# Fitting a minibinder to a Streptomyces ATP-binding protein

A tryptophan on a loop, next to a stretch of helical surface, was the landmark of the binding site on this ATP-binding protein from Streptomyces. Facing it was a 65-residue minibinder.

Target sequence: MTLTSPDAGTQRLCRSWLLTARREDLAHFRRLASLSMREWRQPPHVTEVVLHGVTELLSNVARHVADPRCTLELCHLGEAVLVTVHDRSSALPKITLPDWTAEEGRGLWLLREMADDLGYALTEDGKQVWVRVGSAASEPV

Starting binder sequence: PEELLKLLKKKLPPEEMEKRAVKIMKGMTKGERMSVFLRFGRSATASQKENFFIFYKLFKRFMKQ

In silico complex, binder last:
């Protein structure tokens, strides 16, 4: 809290999992994320983007990172949900325009188009990649 | 949502594609529209590129407004 008086009822909710990213386990973590979104009462369109983000970020680790140990973090930030994956590779993800002759390489672009923010940063031991999805504030009245 | 995905794979004049897609999308939830966007975006072939961009334009309007 940097600028405000205390406000009762404001709460941040985070969950994290230390895991090895494998293609056969993606459905499991997608299910865990789905349960969190349900507990946080997130609308279906936010949930769809978050679940896609979990799948894409972990799939990229499983496919491209030699040491697939990573941390998945899911945080409800009031008006947004933040998905973050910390892996052990300094290789930066590429967000390329669709190449319609290849099925791979579109996933991060599609995710960025559905989310409010997608970013990455190098860390001392690898990198973090995140996606932020706006919650109910983006629905029409 | 299967109706929209099936439509997007047809070869129609751009104006006709847009008219039909708008009708179907008005009856869909945001989650259903996102599901079709993801599925068609991942599966679209080079011959379907124009249909994808017609849909992409509509998708951005429906989800923003």
């Amino acid at each position: 809290m940097t600028l405000t008086s205390p406000d009762a009822g404001t709460q941040r909710l985070c969950r994290s999992w230390l895991l090895t990213a494998r293609r056969e386990d993606l459905a499991h973590f997608r299910r865990l994320a789905s349960l969190s979104m349900r507990e946080w009462r997130q609308p279906p369109h936010v949930t769809e983007v978050v679940l896609h983000g979990v799948t894409e970020l972990l799939s990229n680790v499983a496919r491209h990172v030699a040491d697939p140990r990573c941390t998945l973090e899911l945080c409800h930030l009031g008006e947004a949900v933040l998905v973050t994956v910390h892996d052990r590779s300094s290789a930066l993800p590429k967000i390329t325009l669709p190449d319609w002759t290849a099925e791979e390489g579109r996933g991060l672009w599609l995710l960025r188009e559905m989310a409010d923010d997608l970013g990455y940063a190098l860390t001392e031991d690898g990198k973090q990649v995140w996606v932020r999805v706006g919650s109910a504030a983006s629905e029409p009245v | 949502p299967e109706e929209l995905l099936k439509l997007l794979k047809k070869k129609l004049p751009p104006e006709e594609m847009e008219k039909r897609a708008v009708k179907i999308m008005k009856g869909m939830t945001k989650g259903e529209r996102m599901s079709v966007f993801l599925r068609f975006g991942r599966s679209a072939t080079a011959s379907q590129k124009e249909n994808f961009f017609i849909f992409y334009k509509l998708f951005k309007r429906f989800m923003k407004q």

The binder's fourth helix lay against that tryptophan, Trp100, and the target's Trp109 and Glu113. Its third helix ran past target residues including His45, His52 and Leu110. Each variant was built from and judged against the baseline, meaning the best design up to that point. All structures and effects came from computed predictions of the interface, not from measurements.

## Helix 3 and the tryptophan loop

As for Lys30→Trp, the binder ended up with about the same predicted affinity. On binder helix 3, lysine had rested against the target's His45 and Glu139. Tryptophan kept His45 and exchanged Glu139 for Val49, apparently an even trade despite new contacts elsewhere. Lysine stayed.

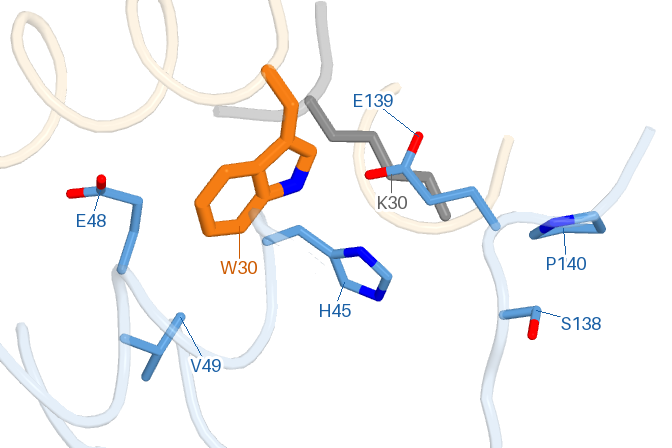
Lys30→Trp, with the old side chain in gray, the new one in orange and target residues including His45, Val49 and Glu139 in blue. In every panel, a dashed line is a polar contact in that particular model; only those that persist from model to model count as bonds in the text.

The takeaway for Phe53→Trp was that predicted binding improved. In helix 4, phenylalanine had packed only against the target's Trp100, whereas tryptophan also reached Pro98 and Trp109. Binder Ala46 met Trp100 too. The larger ring probably covered this nonpolar patch more fully, and the variant became the baseline.

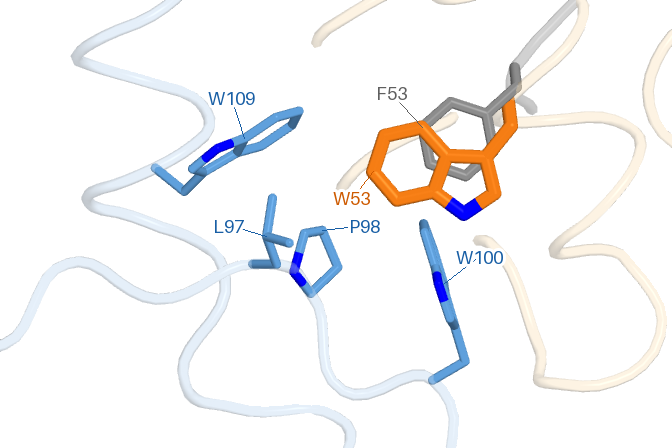
Phe53→Trp beside the target's Pro98, Trp100 and Trp109.

For the Arg42→Ala variant, modelled binding deteriorated. This helix 3 arginine had formed a salt bridge with the target's Glu56 in the starting design, but in the baseline it only grazed His52, Arg106 and Leu110. Alanine brushed just the latter two. Such faint contacts explained little, though lost reach may have mattered. Arginine was retained.

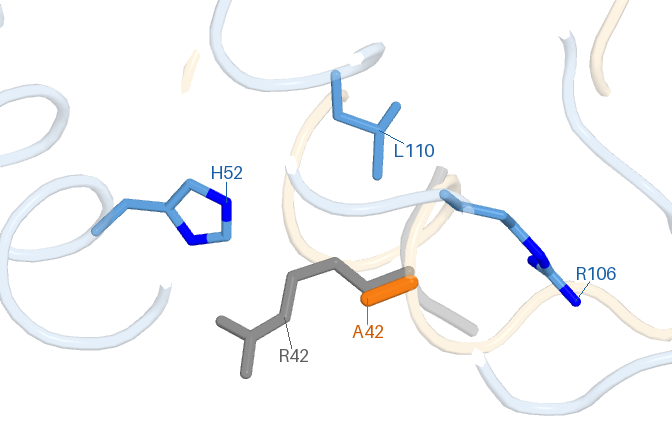
Arg42→Ala near the target's His52, Arg106 and Leu110.

What Ser35→Ile and Lys49→Gln produced together was tighter predicted binding. In helix 3, serine's hydrogen bond to the target's Glu48 gave way to isoleucine packing against Pro44, His45 and Glu48. In helix 4, glutamine lay against target Trp100 as lysine had. Binder Arg39 also gained a salt bridge to Glu48, and binder Arg42 settled against the target's His52. Broader packing plausibly helped, although neither replacement was tested alone. Both entered the baseline.

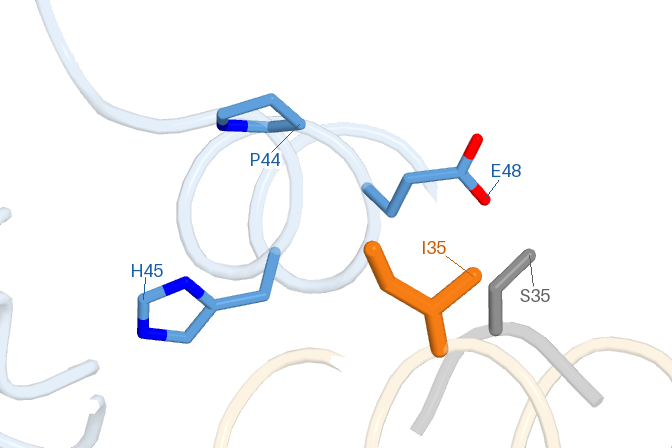
Ser35→Ile beside the target's Pro44, His45 and Glu48.

As for Lys30→Arg with Gln49→Ile, the binder was predicted to bind worse. Arginine preserved the charge but lost the salt bridge that lysine now made to the target's Glu139, merely skimming Pro140. Isoleucine still met target Trp100, but binder Ala44 and Ala46 lost that ring, and binder Trp53 lost target Pro98. Either disturbance could have been responsible, and both replacements were dropped.

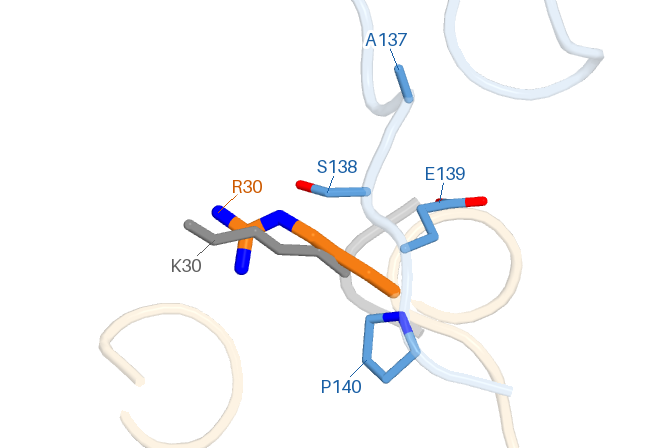
Lys30→Arg near the target's Glu139 and Pro140.

## The aromatic face of helix 4 and its neighbors

The takeaway for Lys26→Thr, Ile35→Lys and Phe52→Leu was that predicted binding deteriorated sharply. Binder position 26, in helix 2, had no stable contact either way. Lysine at 35 kept only the target's Glu48, giving up Pro44 and His45. Phenylalanine at 52 had spanned the target's Trp100, Trp109 and Leu110, while leucine met Trp100 and Arg106. The binder shifted and its Arg39 salt bridge broke, perhaps because nonpolar packing had thinned in two places. The baseline stood.

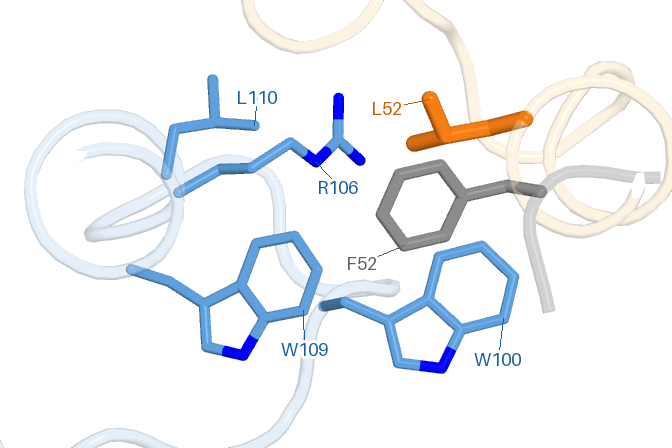
Phe52→Leu among the target's Trp100, Arg106, Trp109 and Leu110.

For the variant combining Met25→Glu, Lys26→Arg and Phe52→Glu, expected binding fell steeply. The binder could not be placed reliably, so its new contacts were unknown. The two helix 2 positions had not engaged the target, whereas Phe52 had occupied a nonpolar patch where burying a charge would probably be costly. Losing Met25 might also have unsettled the binder's fold. None was kept.

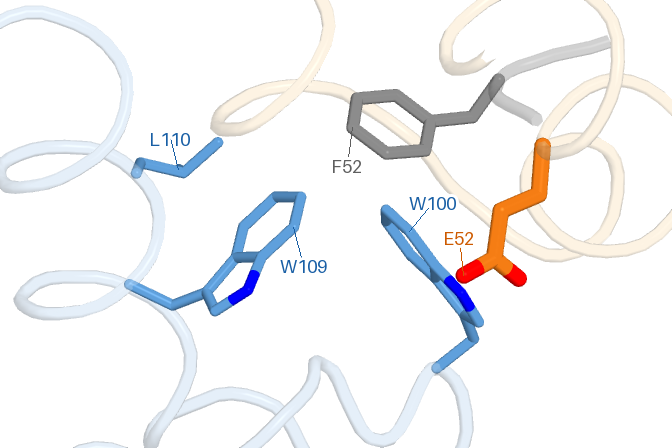
Phe52→Glu, overlaid on the earlier design's pose, with the target's Trp100, Trp109 and Leu110.

What Pro1→Met and Phe59→Tyr produced was tighter computed binding, and both were carried forward. The binder's first residue had no lasting target contact in either form. In helix 4, position 59 merely exchanged a light touch on the target's Glu113 for one on Met114. The contacts did not explain the gain.

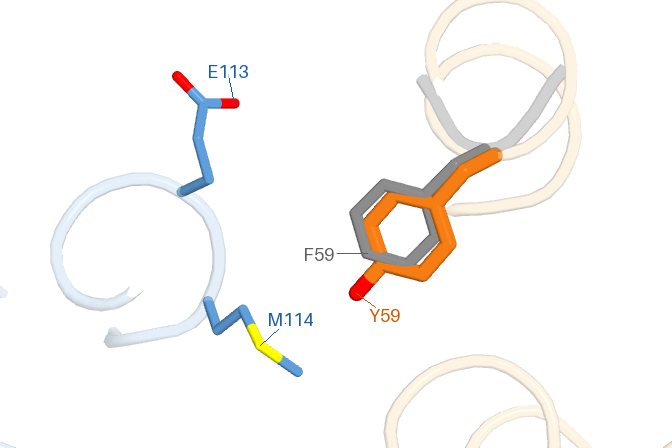
Phe59→Tyr near the target's Glu113 and Met114.

As for Arg39→Gly, Ala46→Leu and Phe52→Leu, the binder ended up with lower predicted affinity. Glycine removed the helix 3 salt bridge to the target's Glu48. Leucine at 46 lost alanine's packing against target Trp100 and only skimmed the next residues of that loop. Leucine at 52 left both target tryptophans for Arg106. Any of these losses could have contributed, and the variant was set aside.

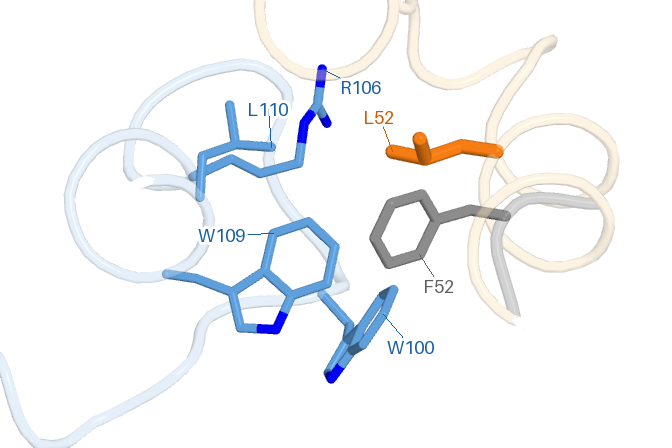
Phe52→Leu with the target's Trp100, Arg106, Trp109 and Leu110.

The takeaway for Gln49→Gly, Trp53→Val and Tyr59→Trp was a large drop in modelled binding. Glycine and valine scarcely reached the target's Trp100, and position 53 lost Pro98 and Trp109 altogether. Tryptophan at 59 only brushed target Glu113 in place of Met114. Binder Ala44 and Ala46 also came away from Trp100, suggesting that the cradle around this ring had opened. The baseline was unchanged.

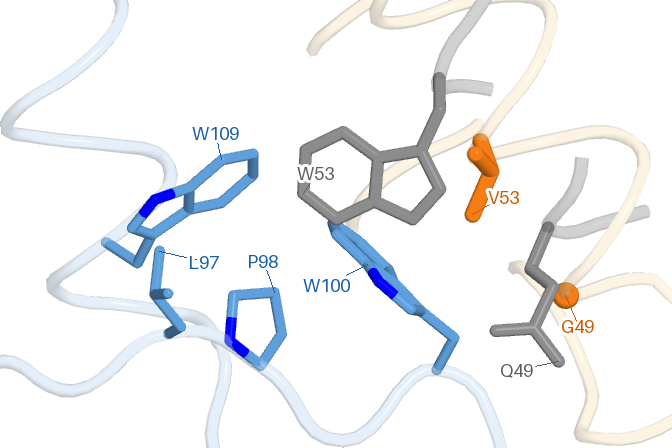
Trp53→Val and Gln49→Gly beside the target's Pro98, Trp100 and Trp109.

## The target's tail and the binder's outer helices

For the variant with Arg33→Ile, Arg42→Met and Ala46→Pro, predicted binding improved. Isoleucine gave the previously unengaged position 33, in helix 3, a contact with Val141 at the target's tail. Arginine at 42 had lain against target His52, close to the like charge of the target's Arg30; neutral methionine packed against Arg106 and Leu110 instead. Proline, near the start of helix 4, kept target Trp100 and added Thr101.

The backbone of binder Lys30 and Gly31 also formed hydrogen bonds to that of the target's Glu139 and Ala137, respectively. Reduced repulsion and added contacts may both have helped, and all three replacements joined the baseline.

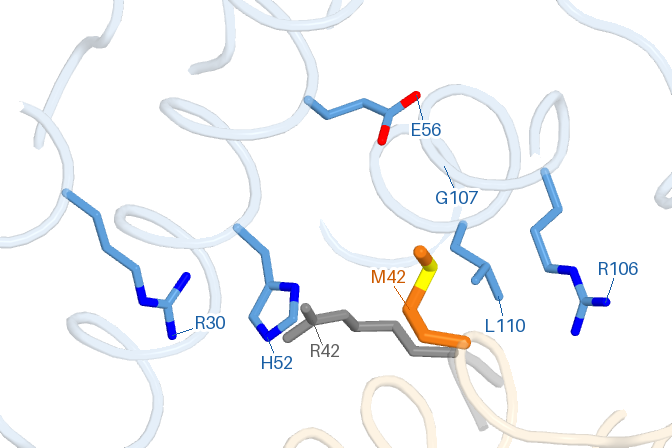
Arg42→Met among target residues including Arg30, His52, Arg106 and Leu110.

What Glu18→Asp produced was essentially unaltered predicted binding. Neither acid at this helix 2 position held on to the target. Binder Lys30 and Gly31 lost their contacts with target Ala137 at no evident cost, which suggested that those contacts were dispensable. Glutamate stayed.

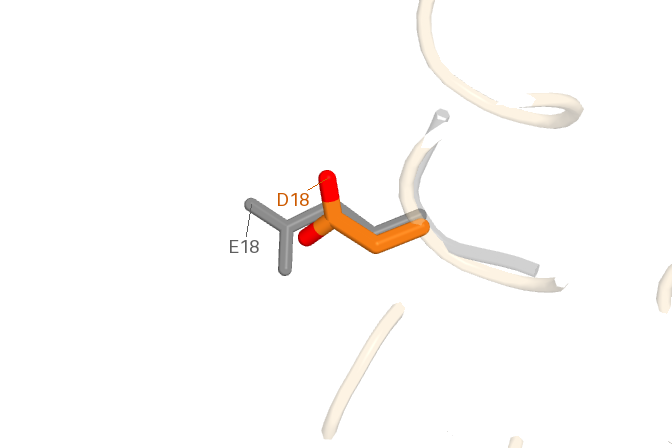
Glu18→Asp, with no target residue close enough to draw.

As for Glu18→Asp with Lys19→Arg, the binder was expected to bind about as well as before. Both helix 2 replacements conserved charge at positions that remained outside the interface. Neither was adopted.

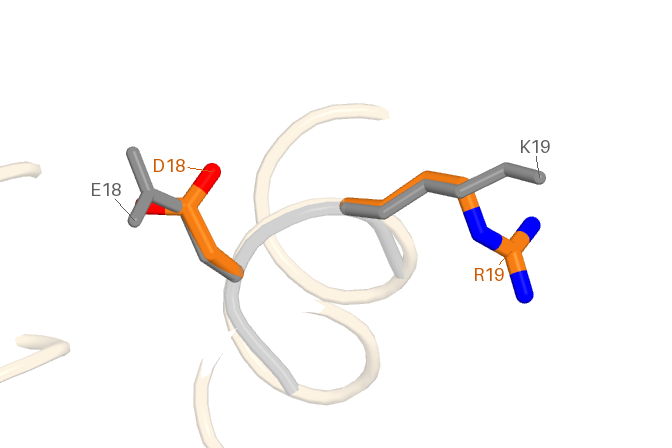
Glu18→Asp and Lys19→Arg, with no target residue within drawing range.

The takeaway for Lys6→Arg was that computed binding held steady. One positive side chain replaced another on helix 1, and neither made a lasting contact with the target. The baseline kept lysine.

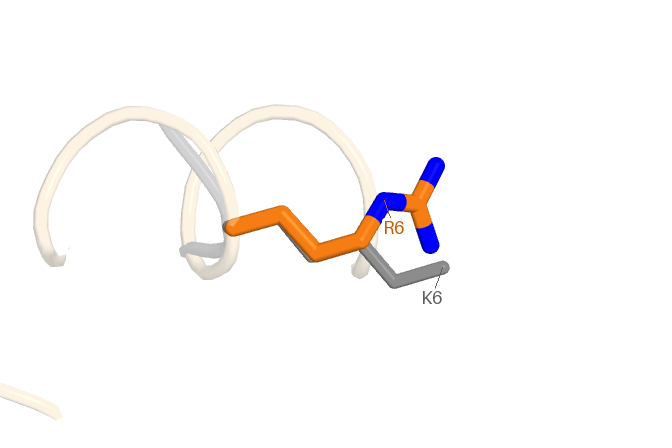
Lys6→Arg, with no target residue near enough to appear.

## Around the target's Glu48 and Met114

For the variant with Gly31→Val, Leu38→Phe and Gln49→Phe, predicted binding deteriorated. Valine exchanged glycine's backbone bond to the target's Ala137 for packing against Pro44, His45 and Glu48, while binder Lys30 and Ile33 lost contacts with the tail. In helix 3, phenylalanine at 38 kept target His52 and Met114 but traded Glu48 and Val49 for Leu110. Position 49 still met target Trp100. Extra bulk may have spoiled the fit, though no single cause was isolated. All three were discarded.

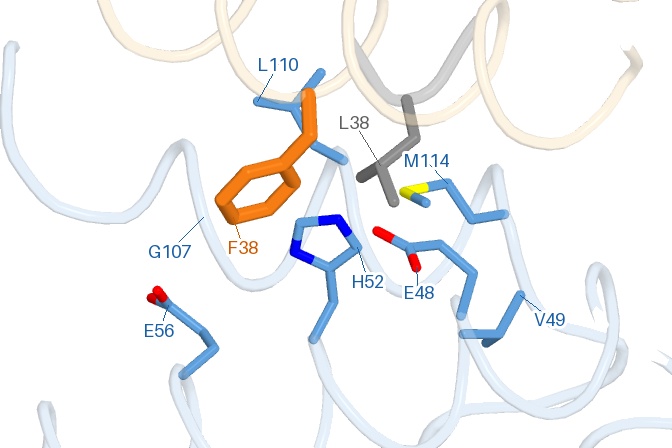
Leu38→Phe among target residues including Glu48, Val49, His52, Leu110 and Met114.

What Lys11→Pro, Ser47→Glu and Tyr59→Ser produced was tighter modelled binding. Binder positions 11, in a loop, and 47, in helix 4, had no stable target contact before or after. Serine gave up tyrosine's glancing contacts with the target's Glu113 and Met114, while binder Leu38 gained target Leu110. These small differences did not clearly explain the result, so the benefit may have been indirect. The variant became the baseline.

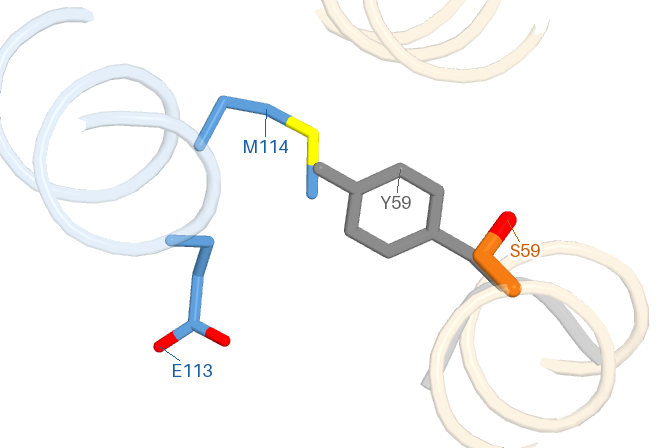
Tyr59→Ser near the target's Glu113 and Met114.

As for Phe37→Met with Arg39→Ala, the binder ended up far worse in predicted affinity. The helix 3 phenylalanine had covered the target's Leu110, Glu113 and Met114, whereas methionine reached only Met114. Alanine lost arginine's packing and salt bridge with target Glu48, and binder Leu38 slipped off Leu110. The costs of the two replacements could not be separated, and neither was kept.

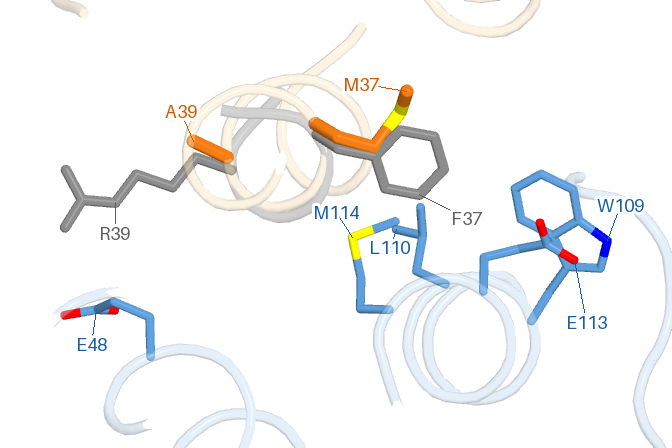
Phe37→Met and Arg39→Ala with target residues including Glu48, Leu110, Glu113 and Met114.

The takeaway for Arg39→Glu was that predicted binding deteriorated severely. Arginine had paired with the target's Glu48, but glutamate made no stable contact, probably because the two acids repelled each other. Binder Met34, Ile35 and Leu38 also lost the target's His45, Pro44 and Glu48, respectively, so one charge reversal disturbed packing along helix 3. Arginine remained.

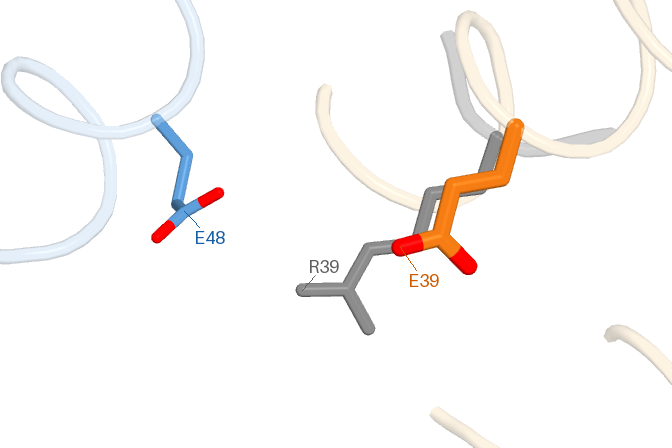
Arg39→Glu near the target's Glu48.

## The interface as a whole

The best design carried Pro1→Met, Lys11→Pro, Arg33→Ile, Ser35→Ile, Arg42→Met, Ala46→Pro, Ser47→Glu, Lys49→Gln, Phe53→Trp and, by way of tyrosine, Phe59→Ser. It was predicted to bind far better than the starting design, with a confidently modelled interface.

Its sequence: MEELLKLLKKPLPPEEMEKRAVKIMKGMTKGEIMIVFLRFGMSATPEQQENFWIFYKLSKRFMKQ

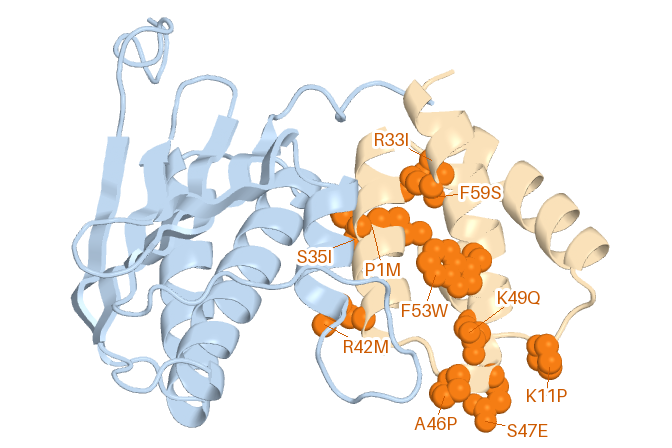
The whole final complex, with the target in pale blue, the binder in pale orange and side chains that differ from the start as orange spheres.

The predictions favored large aromatic side chains against the target's Trp100 and Trp109. Binder Trp53 had the clearest support, having helped on its own, and every variant lacking Phe52 fared worse, though always alongside other replacements. Binder Ala44, Pro46 and Gln49 completed the cradle around Trp100. Binder Tyr56 and Lys60 made polar contacts with target Glu113, and the binder backbone at 41 and 44 bonded to target Arg106, but those four positions were never varied.

Along binder helix 3, the predictions favored a positive Arg39 opposite the target's Glu48, surrounded by nonpolar packing from Ile33, Met34, Ile35, Phe37, Leu38 and Met42. Support for that nonpolar set came from contacts and combined replacements. Conservative swaps on the outer helices offered no predicted gain. The predictions argued directly against an acid at 39 or alanine at 42, and more tentatively against added bulk at 31 and 38 or giving up the rings at 37, 52 and 53.